Mutating a nanobody against a DUF982 domain-containing protein

The target, a DUF982 domain-containing protein from an unclassified Mesorhizobium: MNDVPFSEPITLKLQSVGERKVASSWEAIECMQQWPVRARGRSWRAAYRACRDALDGWRTAREARTAFVKAARTAGLLVTGRKST

The starting nanobody, numbered sequentially along its chain: EVQLVESGGGVVQPGGSLRLSCAASGFRSKPALMYWYRQAAGIERELIASIFNPSRINYVKSVKGRFTISRDNSENTMYLQMNSLRAEDTGLYYCAKPPRFDFALLLGVPPELAYWGQGTLVTVSS

Folding the sequences together gives this model.
Amino acid sequence: MNDVPFSEPITLKLQSVGERKVASSWEAIECMQQWPVRARGRSWRAAYRACRDALDGWRTAREARTAFVKAARTAGLLVTGRKST
Amino acid sequence: EVQLVESGGGVVQPGGSLRLSCAASGFRSKPALMYWYRQAAGIERELIASIFNPSRINYVKSVKGRFTISRDNSENTMYLQMNSLRAEDTGLYYCAKPPRFDFALLLGVPPELAYWGQGTLVTVSS
């Protein structure tokens, strides 16, 4: 069981290691700690806070996922167009 | 309001088993880090187990191998399966949550900072 599971996983492309699926708020926090420092701006900080709040039970997984997707997109790490139905 | 409610305590003979439940309500998601504590008469509450799903479960030495902490995917409920109970396991059992997740708190939280239930009594007597 994931600690605060997302409704659907989010796929990112990280340098040289390829694609990584992120399926929970904890996985998002682990992933974000490995992002390039240049990518850790306002959207990164907001997503980090949202994911931590979800881990504490104060924010929904949906809110955390939305913030994480925005940060991933802003950083250019989001794998888009894979499957959308 | 957030609440933690323990249940499942009772009287059991040495060597027996009990399963405790901690129902959590009022949260917008499942808190990732939760604890079981116990308190024997005349002493401070002591950590006995922690769970950070899905990656980490910790037990203190005195219960390791006898107690199993777990959580229900479909409910915000944590469990403590207690087997091979001994007289020294007698006490009030509490579930608890830290104020915020931190790896530094994987092995417990200062009592004044935690969210606590009211406790459920376990009595192990011959």

All structures and outcomes below are computed predictions, and none has been checked by experiment.

In step 1, the R28→S + F103→R substitution is predicted to reduce affinity sharply. Binder R28 lies against target W58, R59 and T60 and forms a salt bridge with E63, while binder F103 rests on target W26. The variant cannot be placed reliably, but serine would give up the charge pair and much of that packing. The starting design remains the running best.

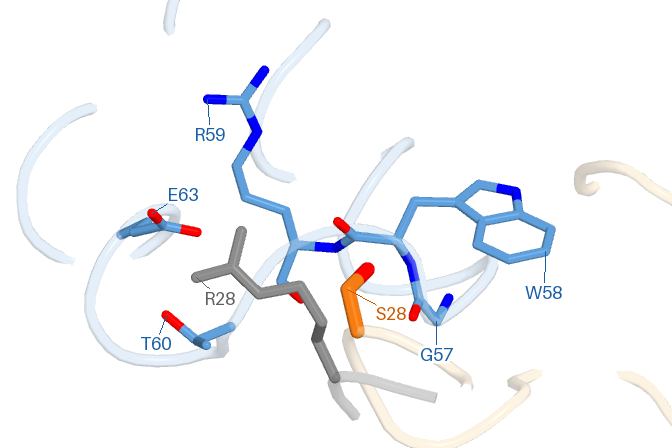
R28→S overlaid on the earlier pose, with the old side chain gray, the new one orange, and target G57 to T60 and E63 blue. Only one of the repeated predictions is pictured each time, with dashes for its possible hydrogen bonds; some don't hold up in repeat predictions, and the text doesn't count them.

Evaluating A32→Y + F52→W in step 2 suggests poorer predicted binding. Binder A32 touches target L55, and their backbones share a hydrogen bond; binder F52 meets target W26. Both mutations add bulk where the chains already touch, so crowding is plausible, although the new geometry is uncertain.

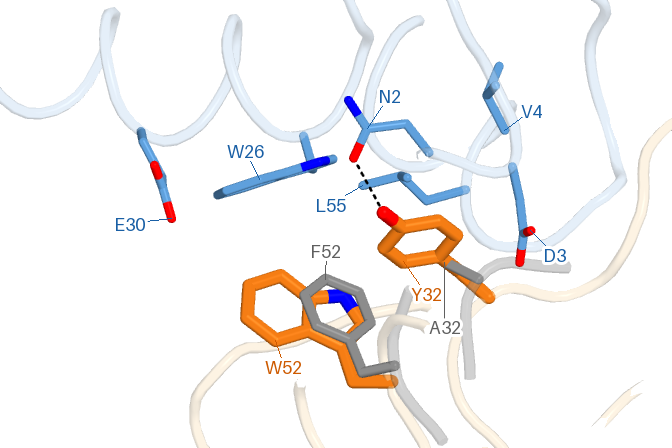
A32→Y + F52→W beside target D3, V4, W26 and L55.

The A32→L + N53→F + F101→L variant of step 3 is dropped, as it is predicted to bind far worse. Binder N53 only grazes target M1 and D3, but binder F101 sets its ring against target W26 and bonds through its backbone to R52 and D56. No dependable pose emerges, and the lost ring cannot be separated from the added bulk at positions 32 and 53.

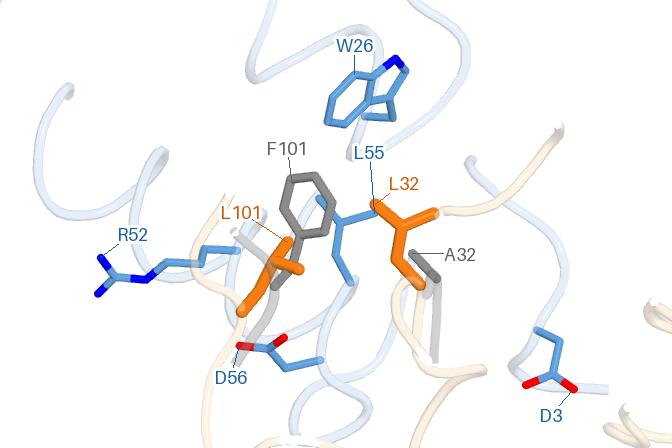
F101→L and A32→L among target D3, W26, R52, L55 and D56.

With A32→L + N53→R in place at step 4, the binder is predicted to fall far short of the running best. Binder F101 is intact this time, yet the model still finds no convincing fit. A branched leucine may sit poorly beside target L55, or the long, charged arginine may not suit the target's N-terminal end.

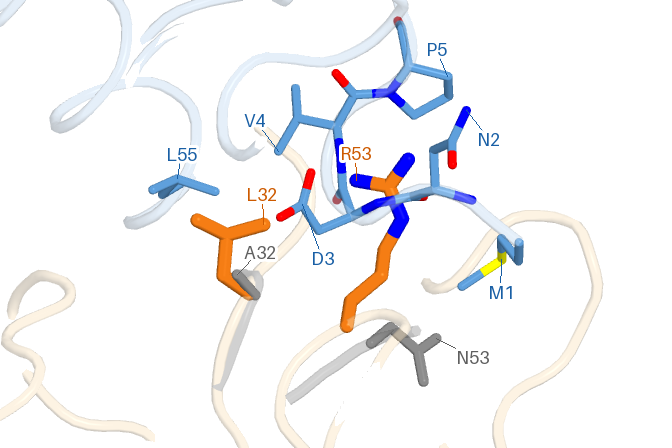
A32→L + N53→R on the earlier pose, near target M1 to P5 and L55.

Swapped into the running best at step 5, F27→L + F101→L severely impairs predicted binding. Binder F27 covers target G57 and W58, much as binder F101 covers W26. Leucine is hydrophobic but lacks a flat aromatic face, which may matter against these tryptophans. Its own contacts remain unresolved.

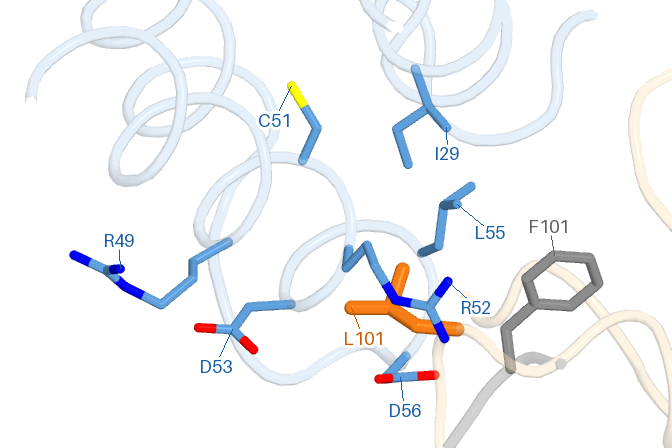
F101→L on the earlier pose, near target R52, D53, L55 and D56.

The short version for step 6, S29→R + K97→R + R100→F: much worse binding is expected. Binder S29 hydrogen-bonds to the backbone of target A54 and R59, binder K97 to that of target D56, and binder R100 pairs with target D53. Phenylalanine would relieve a like-charge approach to target R52 but forfeit the salt bridge, and arginine may not fit where serine does. There is no trustworthy pose to confirm either idea.

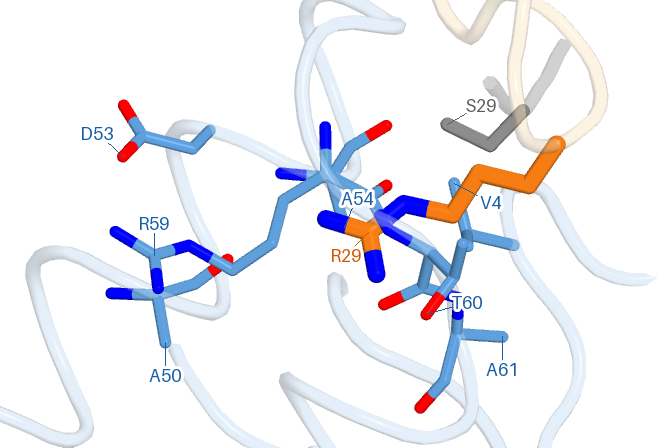
S29→R on the earlier pose, near target A54, R59 and T60.

In step 7, the R28→T + N53→F + P54→R substitution greatly reduces modelled affinity, leaving the binder's position unclear. Threonine cannot replace the salt bridge from binder R28 to target E63. The variant also loses binder P54, which leans on target M1 and may stiffen CDR2.

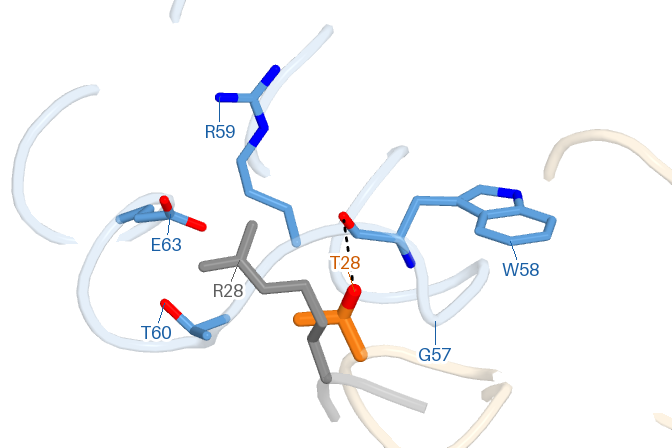
R28→T beside target G57, W58, R59, T60 and E63.

Modelling S29→Q + A32→I + K97→N in step 8 suggests much poorer binding, with no settled arrangement of the chains. The original residues all hydrogen-bond to the target backbone between A54 and R59. Such bonds demand precise spacing, which a longer side chain at 29, a branched one at 32 or a shorter one at 97 could upset.

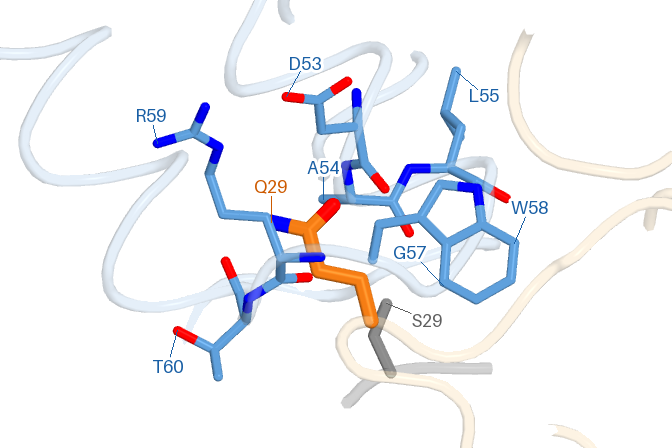
S29→Q on the earlier pose, near target A54, G57 and R59.

The K30→R + A32→Q variant of step 9 is a keeper, predicted to bind better. Binder K30 only brushes the target, whereas R30 lies against target M1 and hydrogen-bonds to the backbone of N2. Binder Q32 preserves the packing and backbone bond with target L55, and also packs against and hydrogen-bonds to D3. Long, flexible polar side chains seem able to reach the target's N-terminal segment, though neither mutation can be credited alone. Both enter the running best.

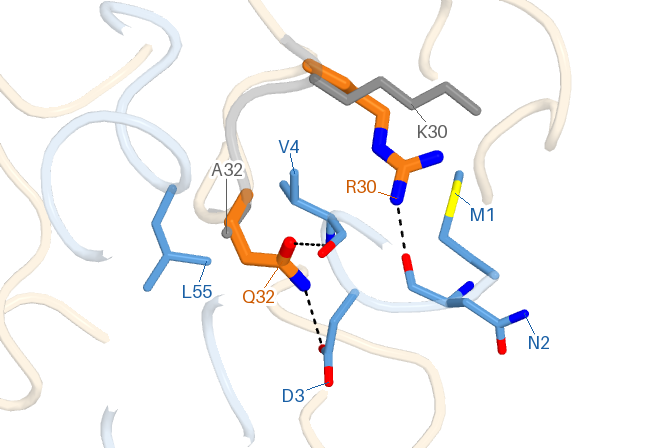
K30→R + A32→Q beside target M1 to V4 and L55.

With S29→M + R56→K in place at step 10, the binder is predicted to underperform the running best by a wide margin. Its placement is uncertain, but the conservative change at binder R56, which scarcely reaches target W26, seems the lesser suspect. Methionine lacks the small hydroxyl with which binder S29 engages the target backbone.

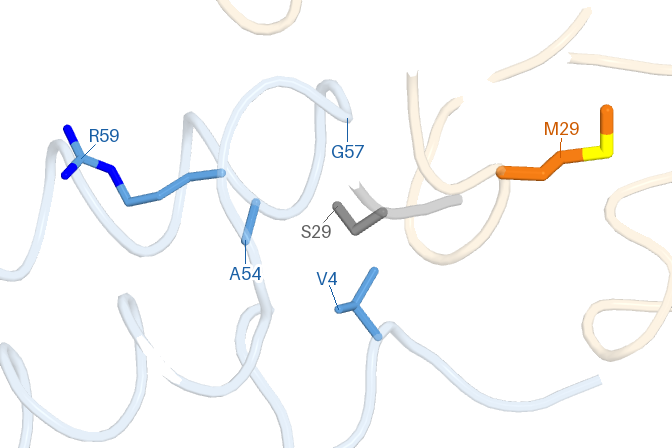
S29→M on the earlier pose, near target V4, A54, G57 and R59.

Introduced at step 11, the N53→I + F103→E change boosts predicted binding. Binder I53 packs against target W26, which the asparagine hardly touches, while E103 largely gives up the phenylalanine's contact with that ring. Binder Q32 also gains a hydrogen bond to the backbone of target D3 and contact with V4. Hydrophobic cover for W26 may simply have shifted from CDR3 toward CDR2. Both mutations are carried forward.

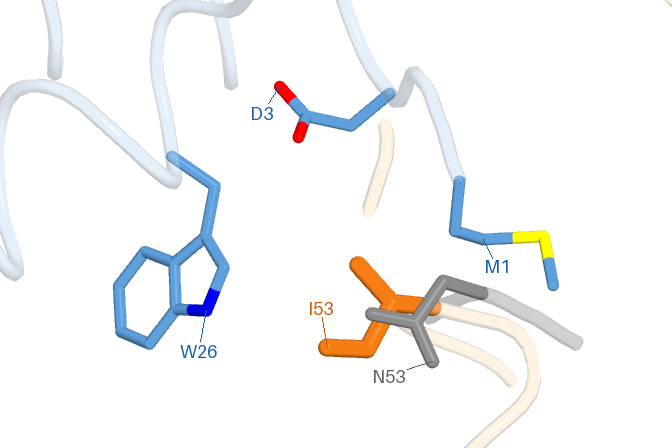
N53→I beside target M1, D3 and W26.

In brief, R28→Y + P31→L at step 12 is expected to bind much worse. Tyrosine offers bulk but no positive charge for target E63. Binder P31 makes only glancing contact with target L55 to G57, yet its rigid ring may shape CDR1. Without a reliable structure, either loss could be responsible.

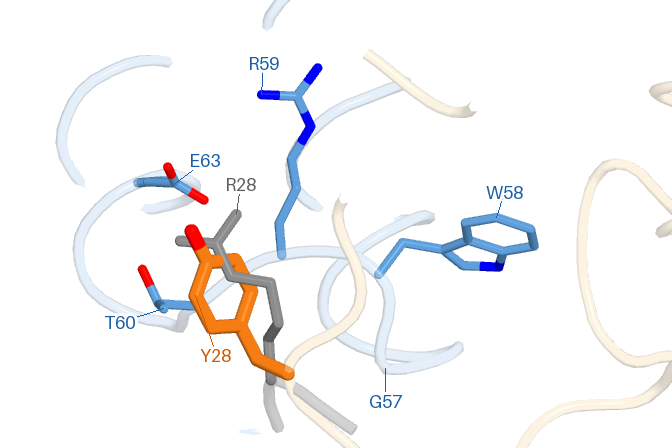
R28→Y beside target G57, W58, R59, T60 and E63.

In step 13, the S29→F + Q32→A + E103→P substitution lowers computed affinity steeply and yields no credible pose. Returning binder position 32 to alanine would surrender the side-chain contacts with target D3 and V4. Phenylalanine at 29 puts a large ring in place of a hydrogen-bonding group, and proline may constrain CDR3.

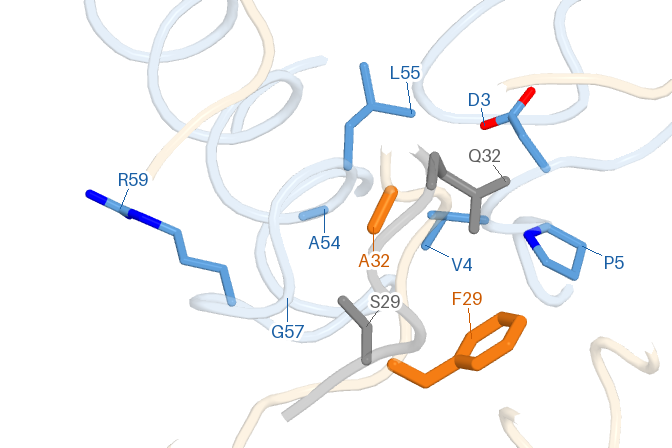
S29→F and Q32→A on the earlier pose, near target D3, V4, A54, L55 and R59.

Evaluating R28→K + P31→S + Q32→N in step 14 points to far poorer predicted binding. Lysine keeps the charge and asparagine the amide, but their shorter reach may weaken contact with target E63 and D3, respectively. Losing the proline could also loosen the loop. The complex is too uncertain to distinguish these possibilities.

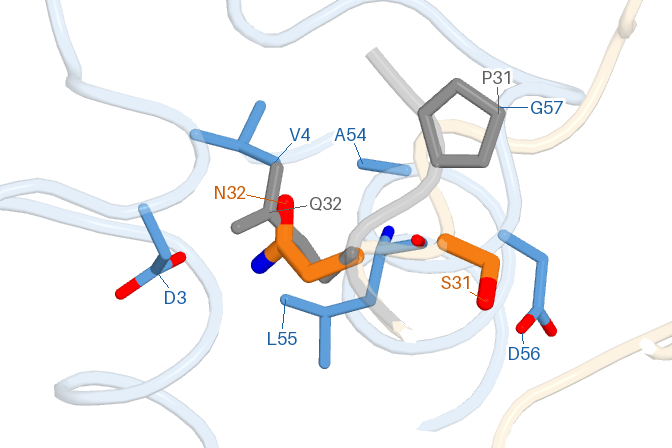
Q32→N and P31→S on the earlier pose, near target D3, V4 and A54 to G57.

The K97→N + P99→S variant of step 15 is discarded, with much weaker predicted binding and no clear docking position. Asparagine is probably too short to reproduce the packing and hydrogen bond of binder K97 at target D56. Binder P99 bonds to target W58 through its backbone, which serine could in principle also do.

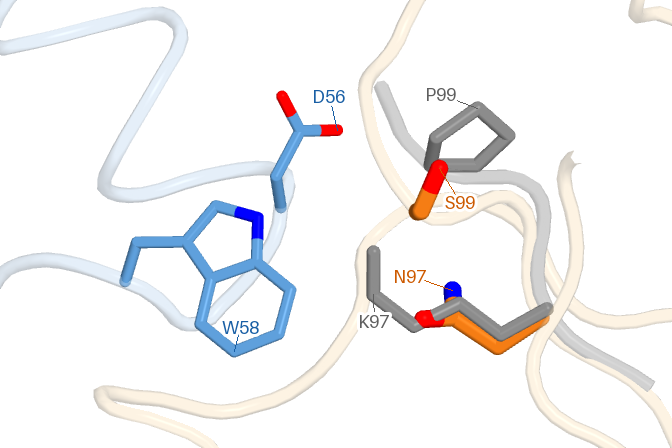
K97→N + P99→S on the earlier pose, near target D56 and W58.

With S29→K + P99→E + F101→D in place at step 16, the binder is predicted to trail the running best badly. Its new contacts cannot be assigned. Lysine may be too long for the serine's site by target A54 and R59, and aspartate at 101 would remove a ring from target W26 while bringing negative charge near target D56.

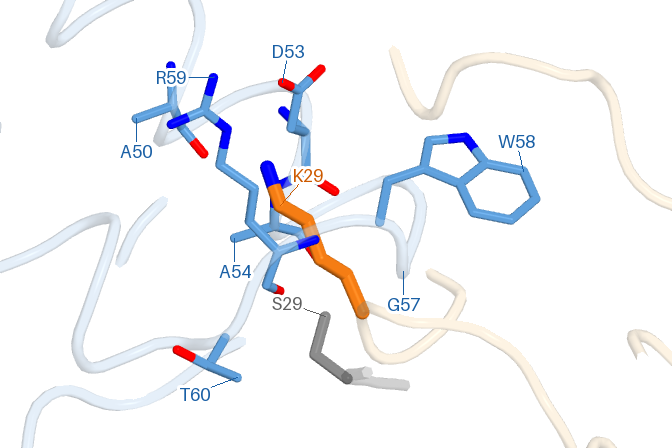
S29→K on the earlier pose, near target D53, A54, G57 and R59.

Swapped in at step 17, P99→E + F101→Y + L113→P improves predicted binding, and all three join the running best. Binder E99 retains the backbone bond to target W58, so glutamate is tolerated here. Binder Y101 keeps its contacts with target W26 and D56, and trades the backbone bond to R52 for packing against it. Binder E103 now hydrogen-bonds to target Y48. Position 113 has no lasting target contact before or after, so contacts do not explain any part it plays.

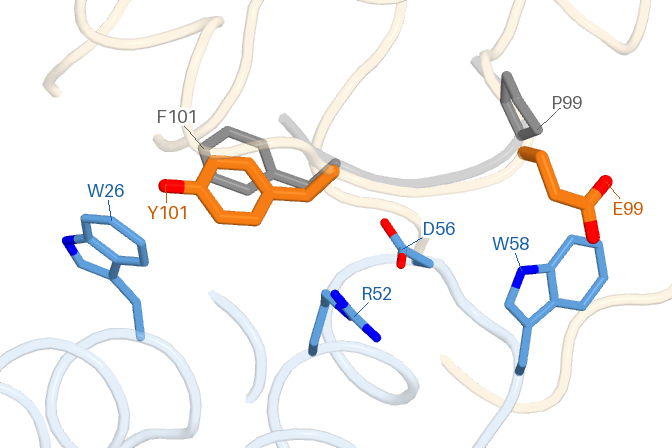
F101→Y and P99→E beside target W26, R52, D56 and W58.

The short version for step 18, S29→N + E99→I + E103→S: far worse predicted binding. Binder N29 merely skims target A54, R59 and their neighbours, without the serine's hydrogen bonds. Binder S103 loses the bond to target Y48, while I99 keeps the backbone bond to W58. The lost polar contacts are the likeliest cause, and the running best stands.

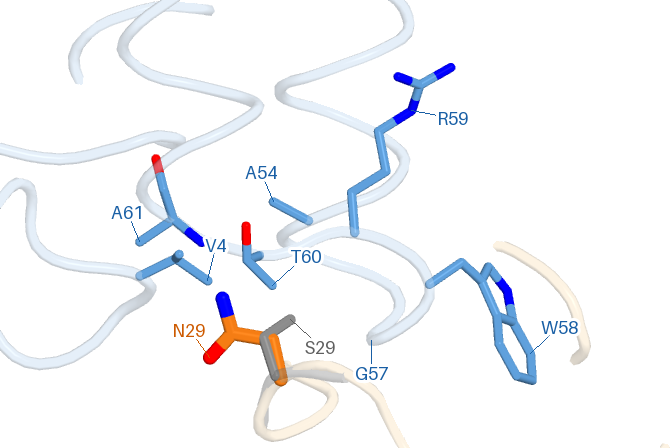
S29→N beside target V4, A54 and G57 to A61.

The best design overall comes from step 17 and carries K30→R + A32→Q + N53→I + P99→E + F101→Y + F103→E + L113→P. It is predicted to bind far better than the start, with moderate confidence in the modelled interface.

Its sequence: EVQLVESGGGVVQPGGSLRLSCAASGFRSRPQLMYWYRQAAGIERELIASIFIPSRINYVKSVKGRFTISRDNSENTMYLQMNSLRAEDTGLYYCAKPERYDEALLLGVPPEPAYWGQGTLVTVSS

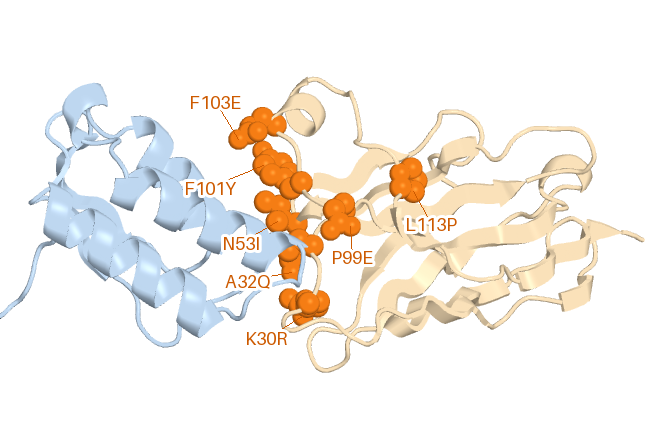
The final complex, with the target pale blue, the binder pale orange and the side chains that differ from the start as orange spheres.

The predictions favor a binder that grips target A54 to T60, where a helix runs into a loop, largely through hydrogen bonds to the backbone. On the binder, this means a small hydroxyl at 29, lysine at 97 for target D56, and arginine at 28 to lie along the loop and pair with target E63. Binder V2, F27 and Y115 supply hydrophobic contact with target W58, while the contact from binder position 99 depends on its backbone.

Around that core, the predictions favor long polar side chains at binder 30 and 32, arginine and glutamine, to reach target D3 and its neighbours. Target W26 is best served by binder F52, a compact hydrophobic residue at 53 and an aromatic ring at 101, with glutamate at 103 reaching target Y48.

Because every step combines mutations, these preferences are inferences. The changes that the predictions consistently disfavor are enlarging binder S29, replacing R28, P31 or K97, removing the ring at 101, and placing a branched hydrophobic or aromatic side chain at 32.